The target is an E2 ubiquitin-conjugating enzyme: LQSPARFHSWLQEDPPAGVSGAPSENNIMVWNAVIFGPEGTPFEDGTFKLIVEFTEEYPNKPPTVRFVSKMFHPNVYADGSICLDILQNRWSPTYDVSSILTSIQSLLDEPNPNSPANSQAAQLYQENKREYEKRVSAIVEQSWRDS

The starting binder is a nanobody: QVQLVESGGGLVQAGGSLRLSCAASGRGADIRRMGWYRQAPGKQRELVAAINHRGRIIYGDFVKGRFTISRGNAKNTVYLQMNSLSVEDTAVYYCAARFRVGGGYYIFVESLGFYWGQGTQVTVSS

The target site spans a helix bearing Glu141, Trp144 and Arg145, acidic loop residues Glu39, Glu44 and Asp45, and strands carrying Ser20, Val34 and Phe36. The nanobody meets it with its three binding loops (CDR1 to CDR3) and nearby framework.

All structures and outcomes here are computed, not measured. Numbering is sequential along each chain, and residues are the binder's unless labelled as the target's. Each variant is made from and compared with the parent sequence, the best design so far, which only an improvement replaces.

## Variant 1

Q: Verdict on Ile58Lys in CDR2 with Arg98Gln in CDR3?

A: Predicted to be detrimental. Ile58 rests against target Glu141 and Trp144, and Arg98 against target Phe36 and Thr47. The variant cannot be placed reliably, and either change could be responsible.

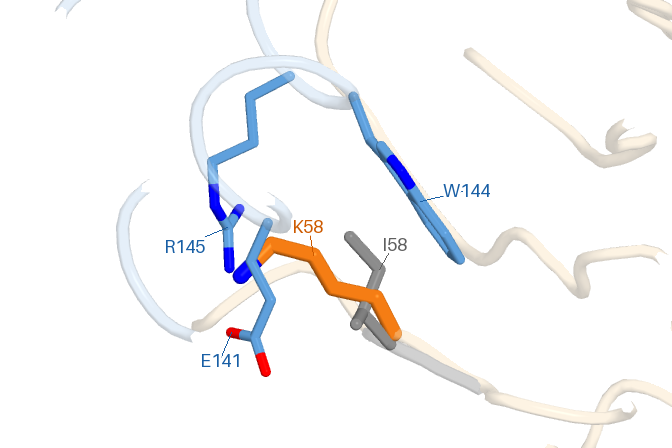
Ile58Lys near target Glu141, Trp144 and Arg145, with the old side chain gray, the new orange and the target blue. In every panel, a dashed line is a polar contact in that particular model; the discussion ignores those that don't recur across predictions.

## Variant 2

Q: Does the Arg56Asn variant, altered in CDR2, bind more tightly than the parent sequence?

A: No; predicted binding is far weaker. Arg56 hydrogen-bonds to target Ser137, forms a salt bridge with target Glu141 and lies against target Trp144. No dependable pose emerges with asparagine, which is uncharged and probably too short to span these partners.

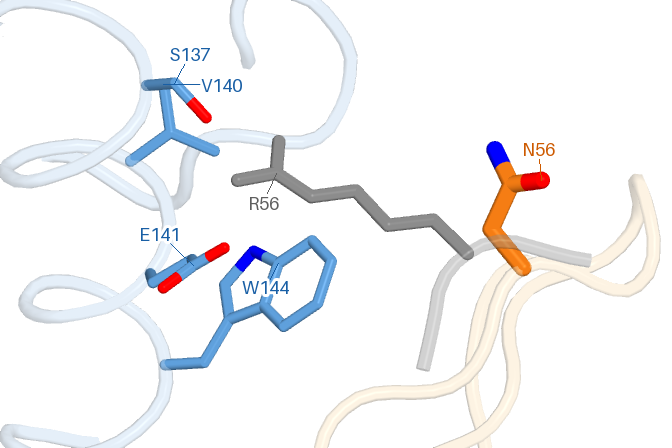
Arg56Asn beside target Ser137, Glu141 and Trp144.

## Variant 3

Q: Give me a call on Gly102Ala with Tyr105Ser, both in CDR3: keep, cut, or indifferent?

A: Indifferent; modelled binding is flat. Position 102 only grazes the target before and after. Tyr105 has no lasting contact and serine merely brushes the surface, so little seems at stake.

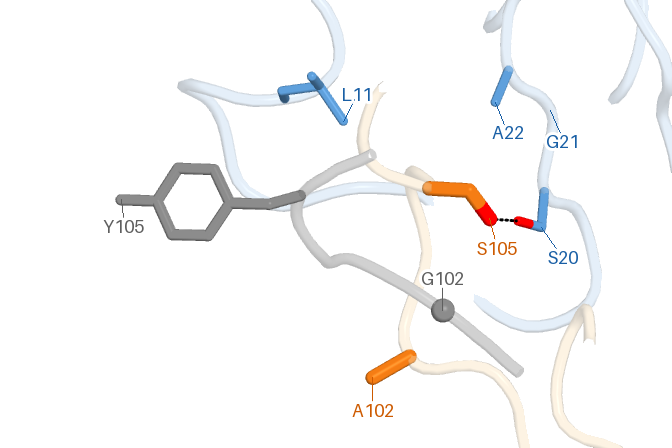
Tyr105Ser and Gly102Ala, with target Leu11, Ser20, Gly21 and Ala22.

## Variant 4

Q: Does Ile58Val with Tyr105Ser strengthen, weaken or preserve binding?

A: Strengthens, by this prediction, and both changes carry forward. The smaller valine still touches target Glu141 and Trp144, while Ser105 finds no steady partner. Salt bridges appear from Arg32, Asp61 and Arg98 to target Glu39, Arg145 and Asp45, respectively, though Arg98 leaves target Thr47. The binder may settle more snugly, but this pair alone cannot assign credit.

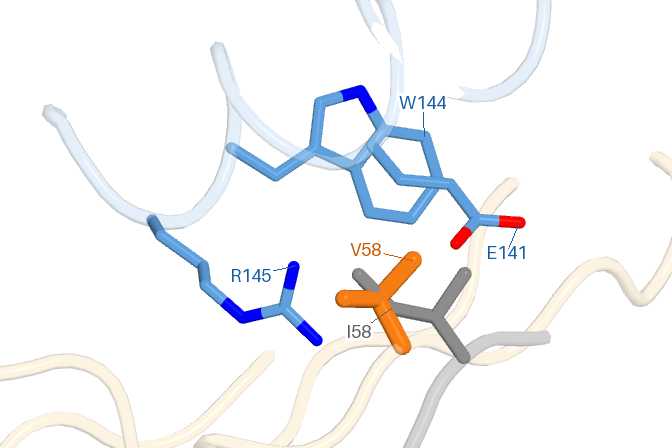
Ile58Val beside target Glu141, Trp144 and Arg145.

## Variant 5

Q: After Arg33His in CDR1 and Gly102Phe, does the nanobody bind more or less avidly?

A: Less avidly, the model suggests. Arg33 hydrogen-bonds to the target's Asp45 backbone, Thr47 and Ser147, and leans on target Trp144. The shorter histidine makes only glancing contact, Phe102 finds no stable partner, and Val101 loses its backbone bond to target Gly18. Either change could contribute.

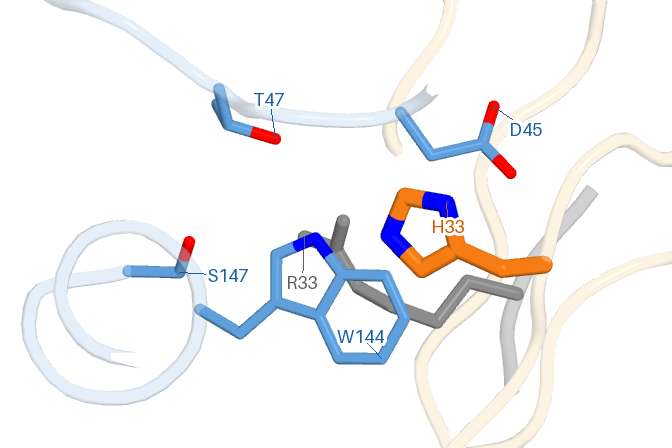
Arg33His among target Asp45, Thr47, Trp144 and Ser147.

## Variant 6

Q: With Tyr59Thr in CDR2 and Val101Ala in CDR3, is binding tightened or loosened?

A: Neither, as computed. Position 59 keeps its hydrogen bond to target Arg145, plausibly because it uses the backbone. Ala101 still meets target Phe36, although valine's backbone bond to target Gly18 is gone.

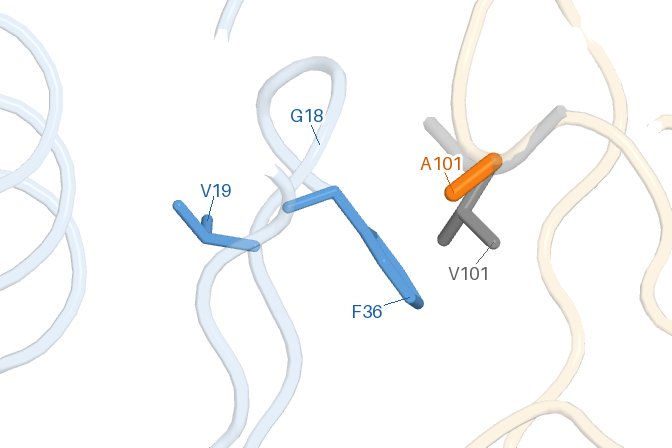
Val101Ala near target Gly18, Val19 and Phe36.

## Variant 7

Q: Verdict on Arg33Tyr with Arg56Gln?

A: Strongly detrimental in the prediction. Both arginines contact target Trp144 and hydrogen-bond to nearby target residues. The variant has no trustworthy pose; removing two positive charges beside target Asp45 and Glu141 is a plausible cause.

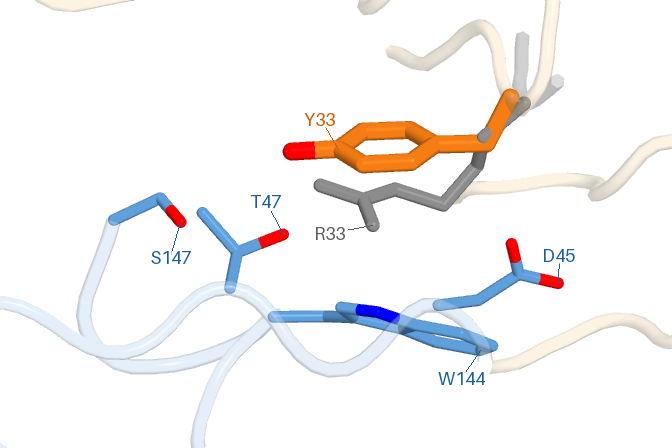
Arg33Tyr among target Asp45, Thr47, Trp144 and Ser147.

## Variant 8

Q: Does Asn52Glu in CDR2 with Gly103Leu in CDR3 give tighter binding than the parent sequence?

A: No; computed binding is much weaker. Asn52 hydrogen-bonds to target Asp45 and touches target Trp144, while Gly103 shares a backbone bond with target Pro15. The new arrangement is uncertain, but glutamate could repel the aspartate, and leucine could restrict the loop.

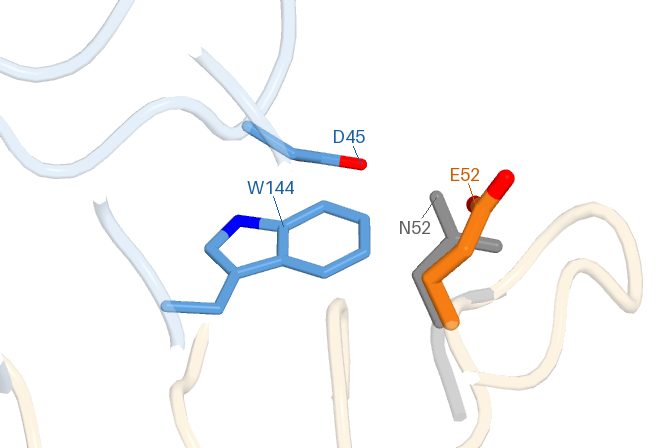
Asn52Glu beside target Asp45 and Trp144.

## Variant 9

Q: Keep, cut, or indifferent on Arg33Asn with Leu112Tyr in CDR3?

A: Cut; predicted binding worsens. Asn33 loses arginine's hydrogen bonds, perhaps for lack of reach, and Ala50 parts from target Trp144. Tyr112 retains target Val34 and trades target Ser20 for Lys49, while Val109 picks up target Ala22. These gains apparently do not compensate.

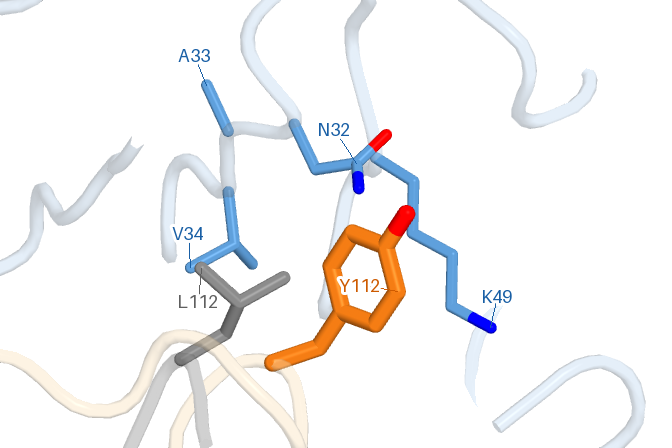
Leu112Tyr near target Asn32, Val34 and Lys49.

## Variant 10

Q: What is your best estimate for Arg54Asn with Arg56Asn, both in CDR2: is binding strengthened, weakened or preserved?

A: Greatly weakened, by this prediction. The arginines form salt bridges with target Glu44 and Glu141, respectively, which neutral asparagines cannot do, and no convincing pose results. Arg56Asn alone already fares very poorly, leaving Arg54's contribution unclear.

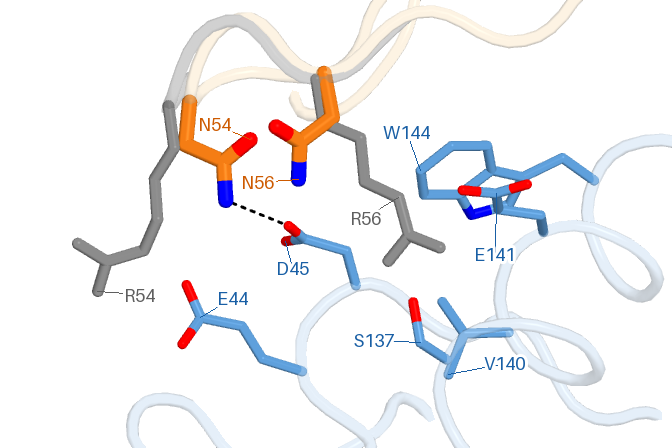
Arg54Asn and Arg56Asn, with target Glu44, Asp45, Glu141 and Trp144.

## Variant 11

Q: After Ile51Leu in CDR2 and Tyr106Val in CDR3, is binding more or less avid?

A: Apparently neither; modelled binding looks unchanged. Position 51 gains a faint touch on target Trp144, position 106 loses one on target Gln12, and Ile107 settles against target Pro15. Both changed positions seem peripheral.

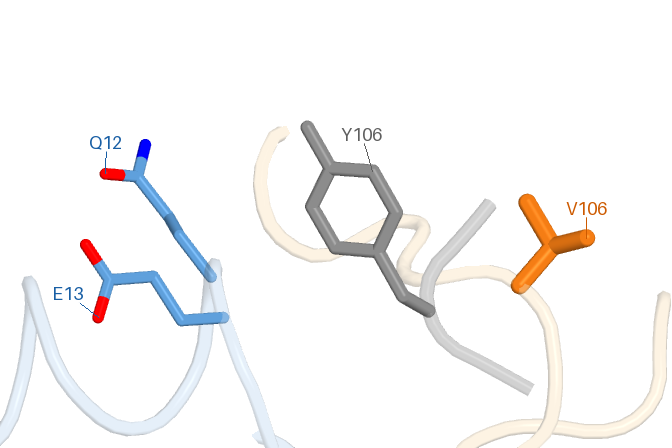
Tyr106Val near target Gln12 and Glu13.

## Variant 12

Q: With Arg56Phe and Tyr106Ser, is binding tightened or loosened?

A: Loosened sharply, as predicted by the model, with the pose left uncertain. Tyr106 only skims target Gln12, so suspicion falls on phenylalanine, which cannot reproduce arginine's polar bonds to target Ser137 and Glu141.

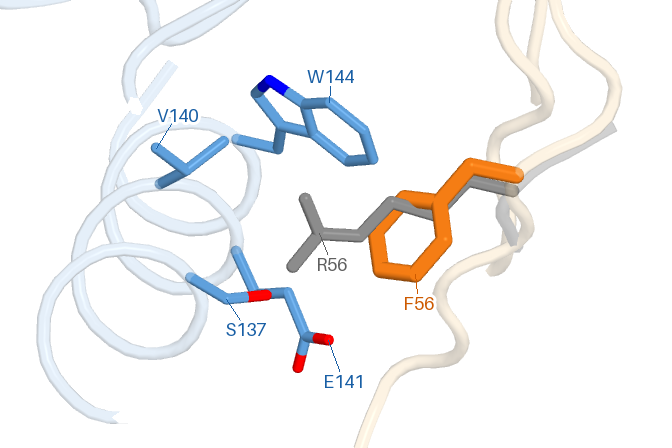
Arg56Phe beside target Ser137, Glu141 and Trp144.

## Variant 13

Q: Verdict on Arg56Phe with Arg98Met?

A: Predicted to be highly detrimental. Phe56 retains only the contact with target Trp144. Met98 lies against target Phe36 and Thr47 but lacks the salt bridge to target Asp45. The binder shifts, and Arg54 stops packing against target Glu44. Nonpolar contact alone seems insufficient at position 56.

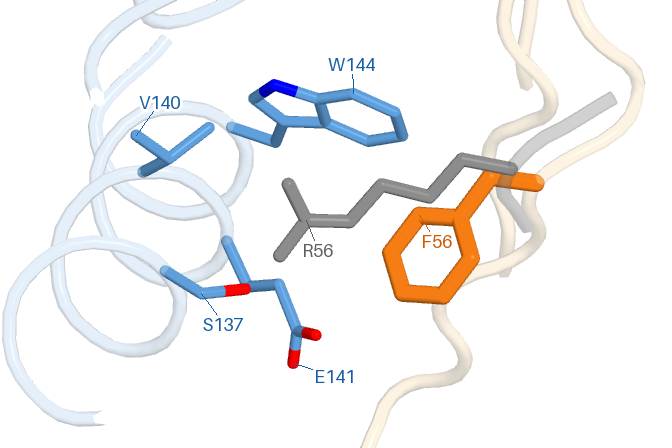
Arg56Phe with target Ser137, Val140, Glu141 and Trp144.

## Variant 14

Q: Does the Asn52Met variant bind more tightly than the parent sequence?

A: No; binding is expected to be far weaker, and no reliable placement is found. Methionine cannot replace asparagine's hydrogen bond to target Asp45. Like glutamate, it is also longer, suggesting that this spot beside target Trp144 suits a compact hydrogen-bond donor.

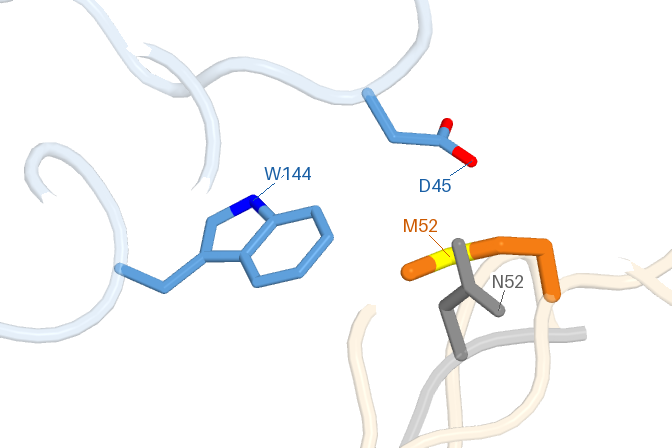
Asn52Met beside target Asp45 and Trp144.

## Variant 15

Q: Give me a call on Tyr59Phe with Leu112Asn: keep, cut, or indifferent?

A: Keep; computed binding improves, and both changes join the parent sequence. Phe59 preserves the backbone bond to target Arg145. Asn112 stays against target Val34 and hydrogen-bonds to target Ser20, which leucine only rests against. Matching an amide to that serine may help, though neither change is tested alone.

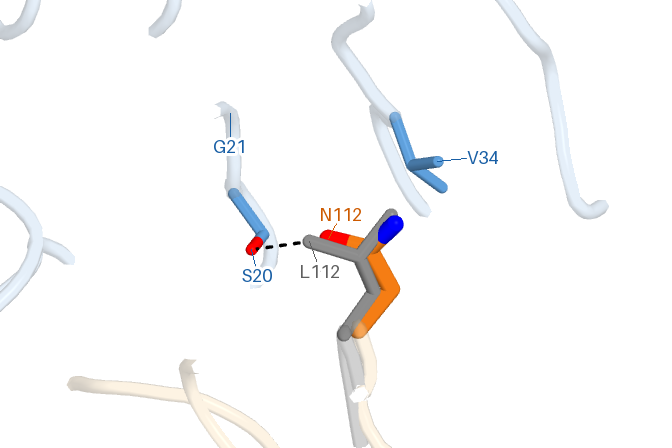
Leu112Asn near target Ser20, Gly21 and Val34.

## Variant 16

Q: Would you estimate that Val58Ile strengthens, weakens or preserves binding?

A: Weakens, by this computed estimate. Both residues contact target Glu141 and Trp144, but with isoleucine, framework Tyr37 loses its contact with target Ser147. This reversal isolates valine's advantage; one extra carbon may disturb how the binder sits.

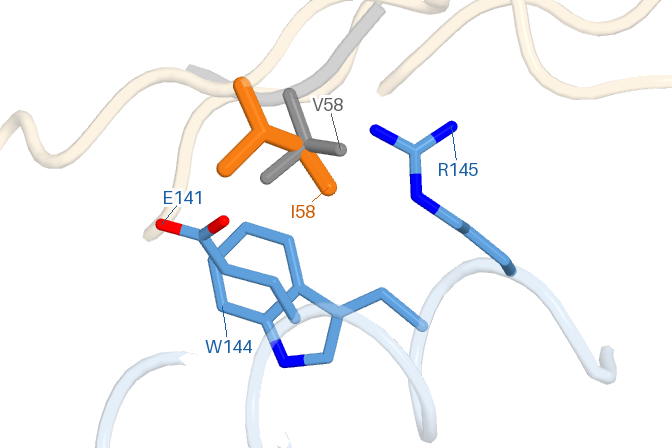
Val58Ile beside target Glu141, Trp144 and Arg145.

## Variant 17

Q: After Arg98Leu, does the nanobody bind more or less avidly?

A: More avidly in the model, so the change is kept. Leucine maintains contact with target Phe36 but gives up the salt bridge to target Asp45. Arg33 also loses its bridge to that aspartate, while Arg54 and Arg56 each gain one. Leucine plausibly suits the aromatic ring, leaving CDR2 to satisfy the charge.

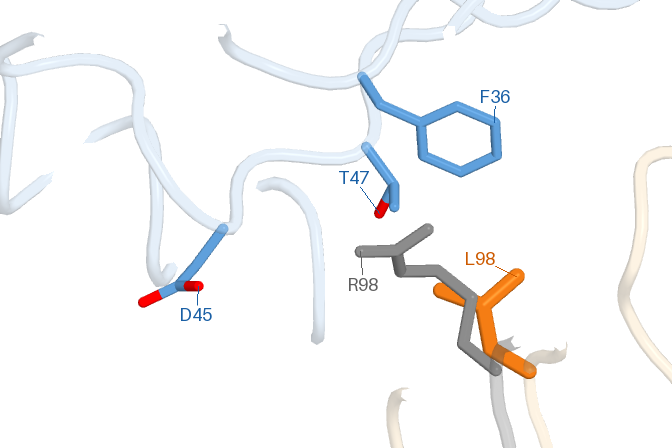
Arg98Leu near target Phe36, Asp45 and Thr47.

## The resulting design

The best design carries Ile58Val, Tyr59Phe, Arg98Leu, Tyr105Ser and Leu112Asn, and is predicted to bind far better than the start: QVQLVESGGGLVQAGGSLRLSCAASGRGADIRRMGWYRQAPGKQRELVAAINHRGRIVFGDFVKGRFTISRGNAKNTVYLQMNSLSVEDTAVYYCAALFRVGGGSYIFVESNGFYWGQGTQVTVSS

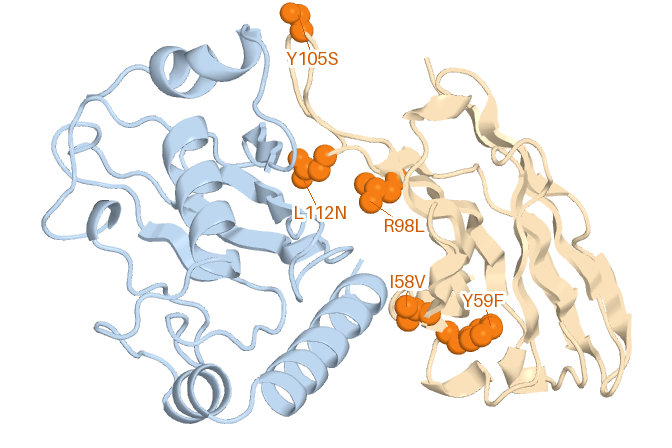
The final complex, with the target pale blue, the binder pale orange and side chains that differ from the start as orange spheres.

## What this target wants

The predictions favor surrounding target Trp144 while supplying positive charge and hydrogen bonds to the nearby acidic residues. The clearest preferences are long, charged Arg56, compact, polar Asn52 and small, nonpolar Val58. Arg33 also looks important, although it is never changed alone.

Along the target's strands, the predictions favor leucine over arginine at position 98 and, more tentatively, asparagine at 112. Position 59, which bonds through its backbone, tolerates several side chains, and 105 and 106 appear to contribute little.

By these predictions, the things to avoid are neutral replacements for Arg56 and probably Arg33, longer side chains at 52, and added bulk at 58.